# Designing a minibinder for chorismate mutase

The target is chorismate mutase from Cyanophyceae.

Target sequence: MTVRAIRGATTATDDSAIAIQEATYELLDIIEARNHDVLYLPDVVSVIFSVTHDLRQIFPAATARHRPGWENIPLLDVQQMYVKQGLPKCIRCLIQFNTLDPALKVHHVYLHQAKGLRPDWG

Starting binder, 77 residues: NADEEIREQLIVLSRLVERLARYTRETDDIGEKKVFVQQALYTALEIVRLSGESPEEAYAILRAAFSPEEIALLNRR

Co-folded model of the target and the binder:
């Protein structure tokens, strides 16, 4: 048994509850789809979301906990550390999960303006 | 207020169904398509719950956004 992780990132169109919810749903939908062969939600240990200071209207975890299969996953929202010239309106997540296969391939997901963070993974 | 929250929720969920339909068309991976269509069904069920419609109306929402072939993926195991 080992722990693997999937990293995701996206941007919201603006600082509204609607835009943050839409960005969060979209990111998680694509993560689950691209990782359908490897990601089994009952094996998820935790999910950490970070948001930049310019996204203040709703917690991404409040959106995520409503998803089917996410009801019992421990979720944490944290403030993204400020870095000069950092990507604005950015939602990041880290999904940690247990697996029996230490060599499995995961698919990290970078959407919209966040594609520039890891163009080699995106 | 509660009515405004429901209205916002319906906007988010309706746009989500449209996005899931677009992503379903854009991928060639049947496993990904199935996940997107399943997510769209759950989303459509929430839309009808919030609007007070019967659960049967969820398929009307799906038919408006997805092809019959895509919806048929829900019957696969």
């Amino acid at each position: 048994m080992t722990v693997r992780a999937i990293r995701g990132a996206t941007t919201a169109t603006d600082d509204s509850a609607i835009a943050i919810q839409e960005a969060t749903y979209e990111l998680l939908d694509i993560i689950e789809a691209r990782n359908h062969d490897v990601l089994y939600l009952p094996d998820v240990v935790s999910v950490i979301f970070s948001v930049t200071h310019d996204l203040r209207q709703i917690f991404p975890a409040a959106t995520a906990r409503h998803r089917p299969g996410w009801e019992n996953i421990p979720l944490l929202d944290v403030q993204q550390m400020y870095v000069k010239q950092g990507l604005p309106k950015c939602i990041r997540c880290l999904i940690q999960f247990n697996t029996l296969d230490p060599a499995l391939k995961v698919h990290h997901v970078y959407l919209h303006q966040a594609k520039g963070l890891r163009p080699d993974w995106g | 207020n509660a009515d405004e929250e429901i209205r916002e929720q319906l906007i988010v969920l309706s746009r989500l169904v449209e996005r899931l339909a677009r992503y379903t068309r854009e991928t060639d991976d049947i496993g990904e398509k199935k996940v997107f269509v399943q997510q769209a069904l759950y989303t459509a069920l929430e839309i009808v719950r919030l609007s007070g419609e019967s659960p049967e109306e969820a398929y009307a929402i799906l038919r408006a956004a997805f092809s019959p072939e895509e919806i048929a993926l829900l019957n696969r195991r």

All structures and changes in binding here are computed predictions, and none has been checked by experiment.

## The second helix

Gln39, on the binder's second helix, hydrogen-bonds to the target's Asp29 and rests against it. With histidine in place of Gln39, how well is the binder predicted to bind?

Probably better than before. His39 keeps the hydrogen bond and now packs against the target's Glu32. The ring may help by offering both a hydrogen-bond donor and a flat packing surface. This design becomes the running best.

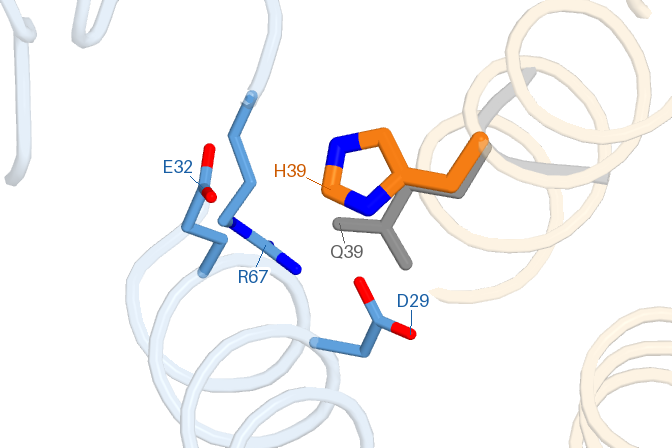
Histidine in place of Gln39 near the target's Asp29, Glu32 and Arg67, with the old side chain gray, the new one orange and target residues blue. The close-ups each come from a single predicted structure, whose polar contacts are dashed; the description keeps to bonds found in a majority of the models.

The binder's Phe36 lies against the target's Ile30 and Ala33. Does serine in place of Phe36 gain or lose predicted affinity?

It loses a great deal. Ser36 only grazes Ala33, and the binder's Tyr23 loses its hold on the target's Glu26. New contacts along the first helix do not compensate. A small polar side chain probably leaves this hydrophobic patch poorly covered.

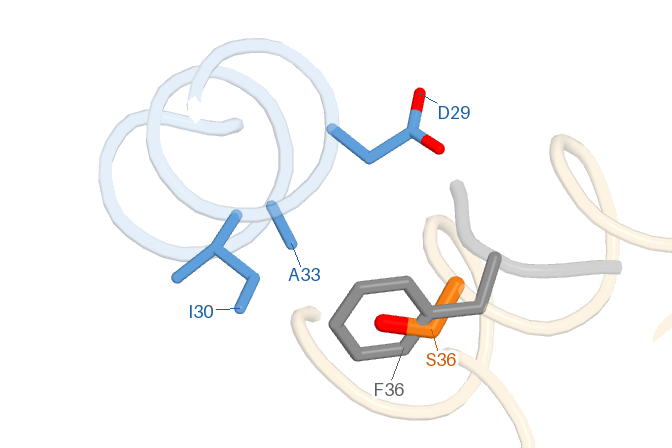
Serine in place of Phe36, with the target's Asp29, Ile30 and Ala33.

A turn earlier, the binder's Glu32 packs against the target's Ala33 and Arg34. Is aspartate in place of Glu32 predicted to gain or lose affinity?

It is predicted to lose. Asp32 forms a salt bridge with Arg34, but the packing is gone and the binder sits differently. The charge is the same, so the missing methylene group seems to matter.

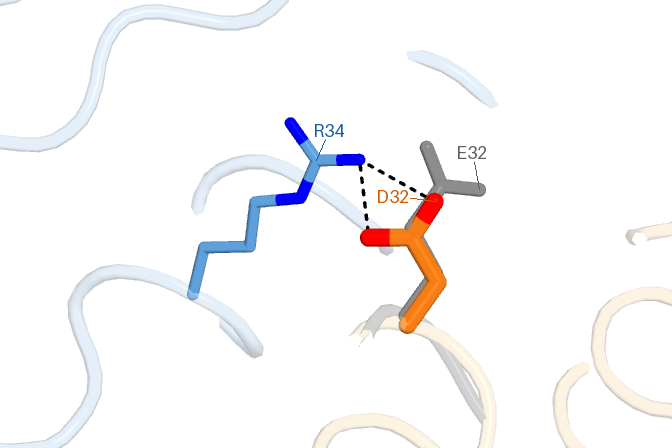
Aspartate in place of Glu32 beside the target's Arg34, with the old binder laid onto the new pose.

## The first helix and its neighbor

On the binder's first helix, Arg15 makes a salt bridge with the target's Glu22. Does alanine in place of Arg15 weaken predicted binding?

Yes, severely. Ala15 makes no lasting contact with the target. A methyl group has neither the reach nor the charge to pair with Glu22, which suggests that the salt bridge is an important anchor.

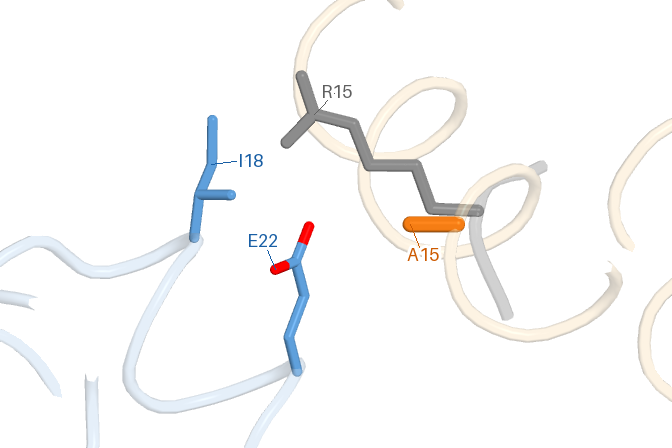
Alanine in place of Arg15, with the target's Ile18 and Glu22.

Back on the second helix, the binder's Phe36 covers the target's Ile30 and Ala33. Is predicted binding better with tyrosine in place of Phe36, or not?

It is worse. Tyr36 still packs on Ala33 but no longer on Ile30. The added hydroxyl may keep the ring from settling against both, costing a contact that this running best appears to use.

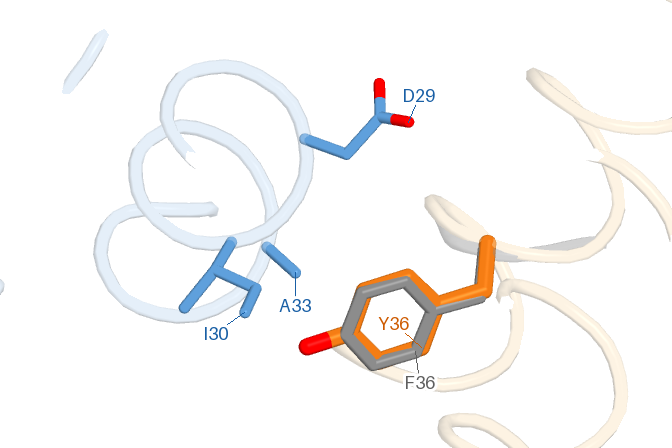
Tyrosine in place of Phe36, with the target's Asp29, Ile30 and Ala33.

The binder's Glu32 holds an acidic side chain against the target's Ala33 and Arg34. With glutamine in place of Glu32, is the variant expected to bind more tightly or more loosely than the running best?

More loosely, by the prediction. Gln32 packs on the same residues, so the contacts alone do not explain the drop. Glutamine keeps the length but gives up the charge, so weaker attraction to Arg34 is a plausible cause.

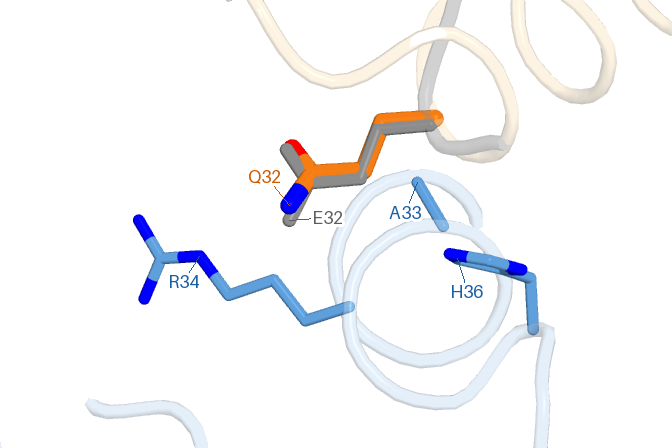
Glutamine in place of the binder's Glu32, with the target's Ala33, Arg34 and His36.

Leu20, on the binder's first helix, rests against the target's Asp29. How well is the binder expected to bind with phenylalanine in place of Leu20?

Probably far less well. The model finds no reliable placement for the binder, so there are no new contacts to read. The larger, rigid ring may simply not fit where leucine does.

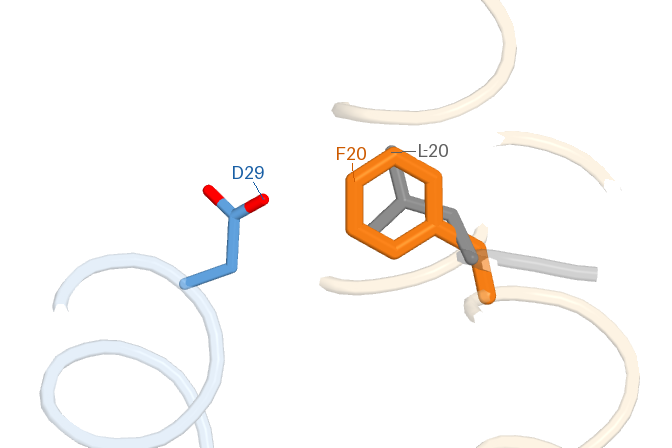
Phenylalanine in place of Leu20, with the target's Asp29.

## The loop and the start of the second helix

The binder has its own Asp29, in the loop between these helices, which hydrogen-bonds to the target's His36. Does tryptophan in place of this Asp29 gain or lose predicted affinity?

It loses heavily, and again the binder's position is uncertain. Tryptophan cannot accept a hydrogen bond as aspartate does. An aspartate just before a helix also often caps it, so the substitution may disturb the binder's own shape too.

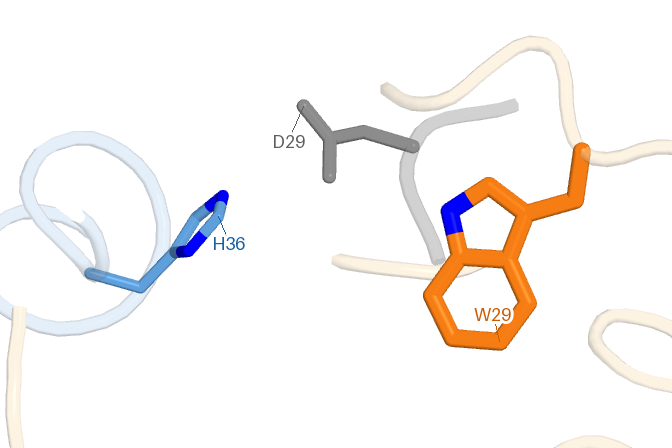
Tryptophan in place of the binder's Asp29 near the target's His36, with the variant laid onto the earlier design's pose.

Just past the loop, the binder's Glu32 lies along the target's Ala33 and Arg34. Is tyrosine in place of Glu32 expected to gain or lose affinity?

It is expected to lose a lot. Tyr32 packs on Ile30 and Arg34 and hydrogen-bonds to Arg34, but the binder adopts a different pose. The bulky, neutral ring probably makes these contacts at the expense of the wider fit.

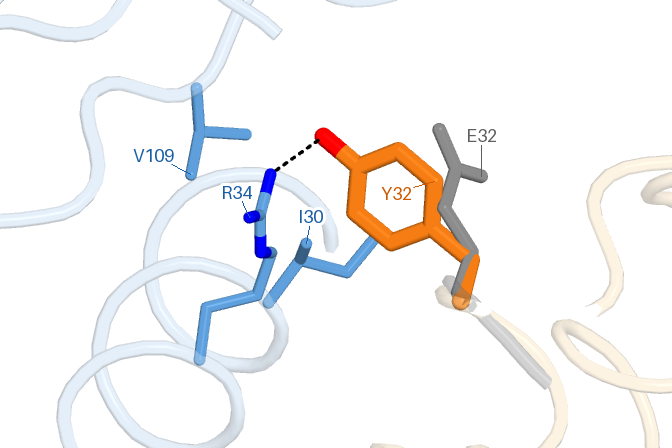
Tyrosine in place of Glu32 with the target's Ile30, Arg34 and Val109, the old binder laid onto the new pose.

The binder's Phe36 presents a broad hydrophobic face to the target's Ile30 and Ala33. Does valine in place of Phe36 weaken modelled binding?

Yes, it does. Val36 hardly reaches Ala33. The first helix picks up contacts, but the binder's Tyr23 and Asp29 lose their hydrogen bonds to the target's Glu26 and His36, respectively. Being hydrophobic seems insufficient here without the length to reach the patch.

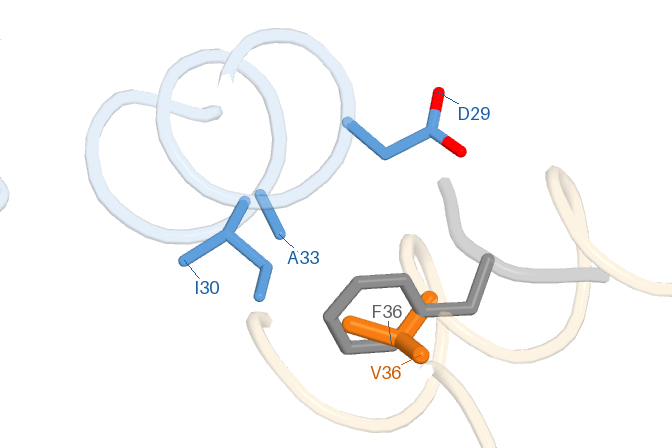
Valine in place of Phe36, with the target's Asp29, Ile30 and Ala33.

## The ends of the interface

Early in the binder's first helix, Glu8 packs against the target's Ile18. Is predicted binding any better with lysine in place of Glu8?

No, it is about the same. Lys8 also packs on Ile18, and the binder's Gln9 gains a hydrogen bond to the target's Gln21. The contact probably uses the carbon stem that both side chains have, leaving the charge unimportant. The running best keeps Glu8.

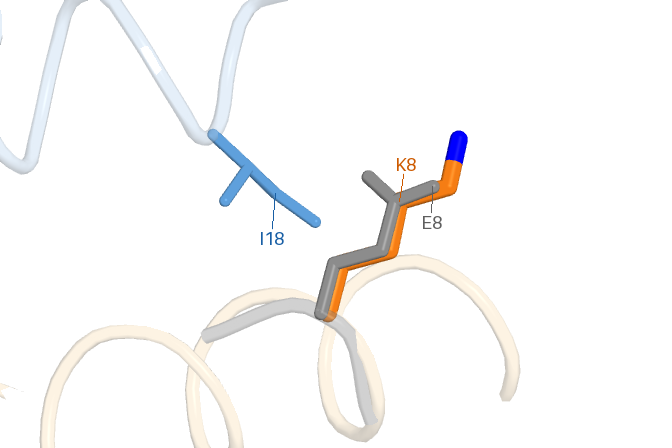
Lysine in place of Glu8, with the target's Ile18.

At the other end, the binder's Gly31 only brushes the target's His36. With phenylalanine in place of Gly31, is binding expected to be tighter or looser than in the running best?

Much looser, in the model. Phe31 packs on His36 and the binder's His39 gains packing on the target's Asp29, but the hydrogen bond from the binder's Asp29 to His36 disappears. The ring probably crowds out that polar pairing.

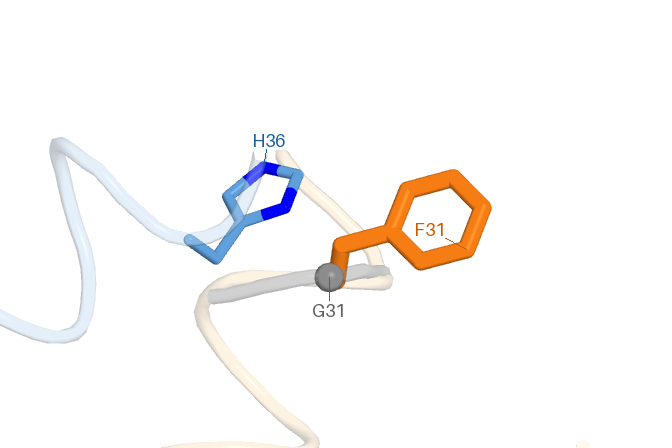
Phenylalanine in place of Gly31, with the target's His36.

## Around the target's Tyr25, Asp29 and Ala33

Midway along the first helix, the binder's Leu16 packs on the target's Tyr25. With arginine in place of Leu16, how well is the binder predicted to bind?

Probably better than before. Arg16 keeps the Tyr25 packing and adds a salt bridge to the target's Asp29, though it comes near the like-charged Arg67. The binder's Gln9 gains a hydrogen bond to the target's Gln21, while His39 loses its hydrogen bond and packing. Arginine seems to do double duty, with a stem for the ring and a charged tip for the acid. This is the new running best, carrying His39 and Arg16.

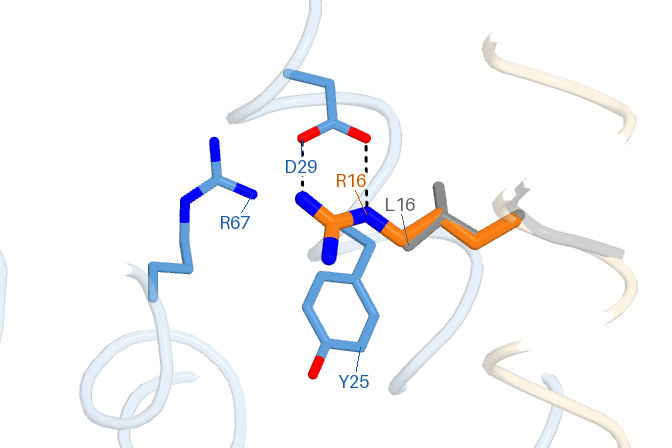
Arginine in place of Leu16, with the target's Tyr25, Asp29 and Arg67.

In this design, the binder's Phe36 packs only on the target's Ala33. Does tyrosine in place of Phe36 now gain or lose predicted affinity?

Neither; it stays about level. Tyr36 packs on Ala33 too. Earlier, this substitution cost the Ile30 contact, but that is already absent, which may explain the different result. Phe36 stays.

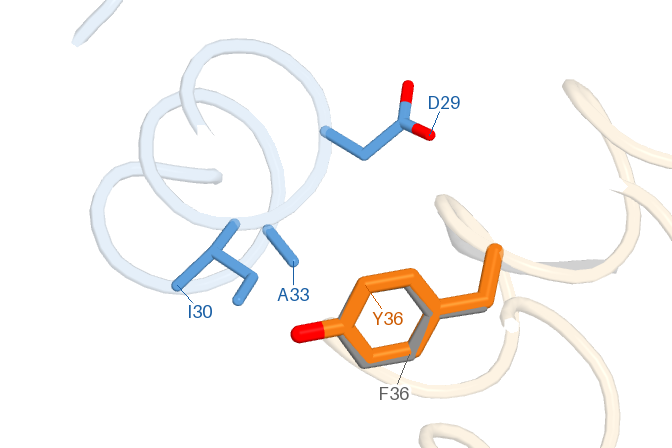
Tyrosine in place of Phe36 in the Arg16 design, with the target's Asp29, Ile30 and Ala33.

The binder's Arg16 lies on the target's Tyr25, paired with Asp29 and close to Arg67. Is glutamate in place of Arg16 predicted to gain or lose affinity?

It is predicted to lose. Glu16 still packs on Tyr25 but brings a negative charge close to the target's Asp29, and the binder's Ile11, Val12 and Leu13 each give up some packing. Complementing Asp29 apparently matters more than avoiding Arg67.

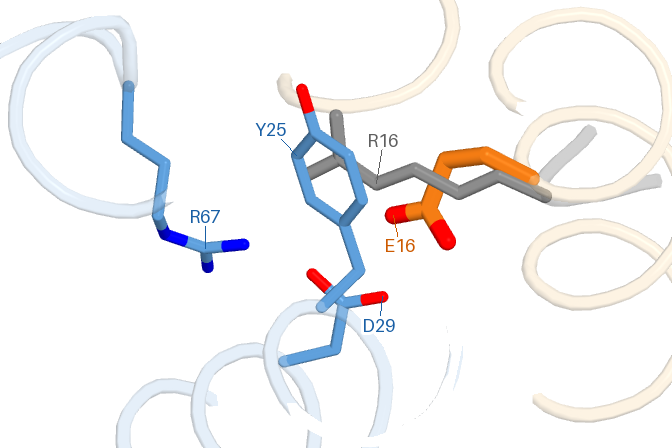
Glutamate in place of Arg16, with the target's Tyr25, Asp29 and Arg67.

## The binder's N-terminus and second helix

Asp3, near the binder's N-terminus, has no persistent contact with the target. Does glutamate in place of Asp3 weaken predicted binding?

No, binding looks unaffected. Glu3 makes no lasting contact either, as one might expect of a conservative change away from the interface. The substitution is not kept.

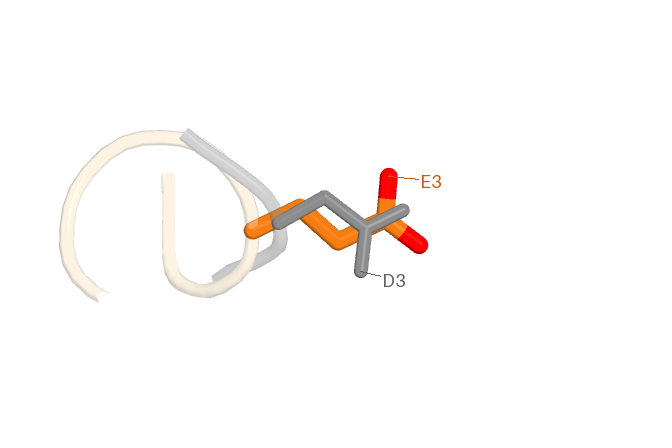
Glutamate in place of Asp3, with no target residue near enough to draw.

The binder's Glu32 still packs on the target's Ala33 and Arg34. Is predicted binding better with leucine in place of Glu32, or not?

It is worse. Leu32 keeps only Ala33. The binder's Val35 trades the target's Glu32 for His36, and the binder's Asp29 loses its hydrogen bond to that histidine. Together with aspartate, glutamine and tyrosine, this suggests that the position needs both glutamate's length and its charge.

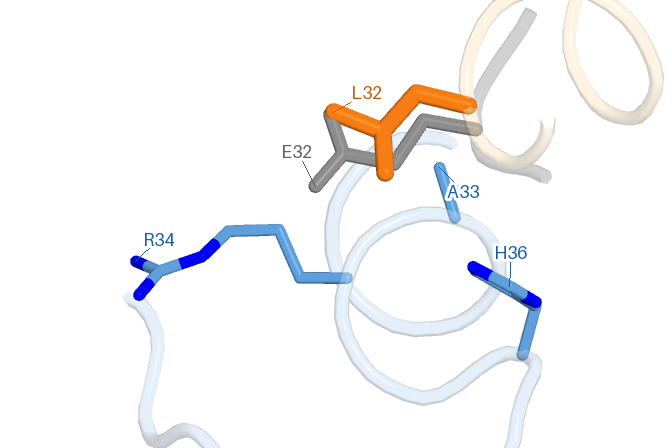
Leucine in place of the binder's Glu32, with the target's Ala33, Arg34 and His36.

The binder's His39 now only skims the target's Asp29, Glu32, Arg67 and Pro68. With asparagine in place of His39, is the variant expected to bind more tightly or more loosely than the running best?

Neither; it is predicted to bind about as well. Asn39 lightly touches Asp29 and Arg67. With Arg16 engaging the target's Asp29, position 39 probably matters less than it did in the first step. His39 stays.

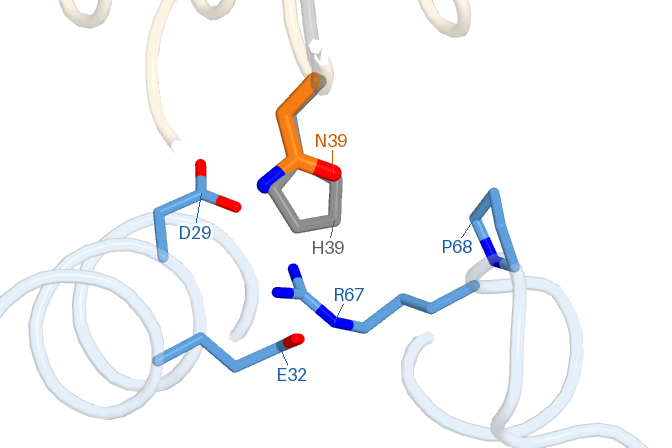
Asparagine in place of His39, with the target's Asp29, Glu32, Arg67 and Pro68.

## What the target wants

The best design overall has histidine in place of Gln39 and arginine in place of Leu16. It is predicted to bind far better than the starting binder, with a confidently modelled interface.

Final sequence: NADEEIREQLIVLSRRVERLARYTRETDDIGEKKVFVQHALYTALEIVRLSGESPEEAYAILRAAFSPEEIALLNRR

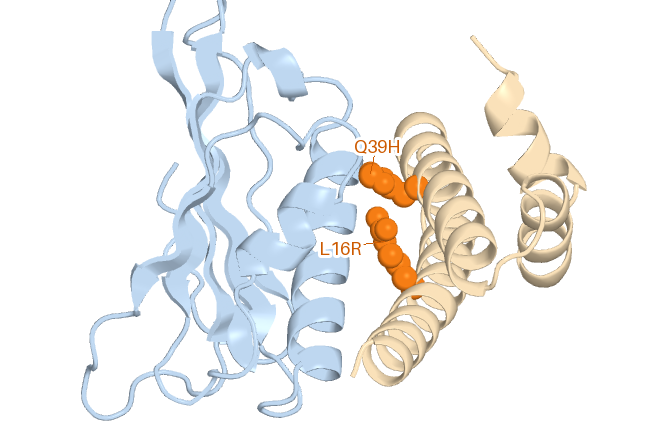
The final complex, with the target pale blue, the binder pale orange and the side chains that differ from the start as orange spheres.

The predictions favor long, positive side chains facing the target's acidic helix: the binder's Arg15 for Glu22, and Arg16 for Asp29 and the ring of Tyr25. Around them, the binder's Val12 packs on the target's Ile18, Gln21, Glu22 and Tyr25, and Tyr23 meets the target's Glu26 and Ile30, though neither position has been varied.

Farther along, they favor leucine at binder position 20, aspartate at 29 for the target's His36, and glycine at 31, where space seems tight. Position 32 does best with glutamate beside the target's Arg34. Position 36 prefers an aromatic ring over the target's Ala33, with phenylalanine the safer choice. Positions 3 and 8 tolerate the substitutions tried, as does 39 once Arg16 is present.

The predictions argue against bulky aromatics at 20, 29, 31 and 32, small side chains at 15 and 36, and a negative charge at 16.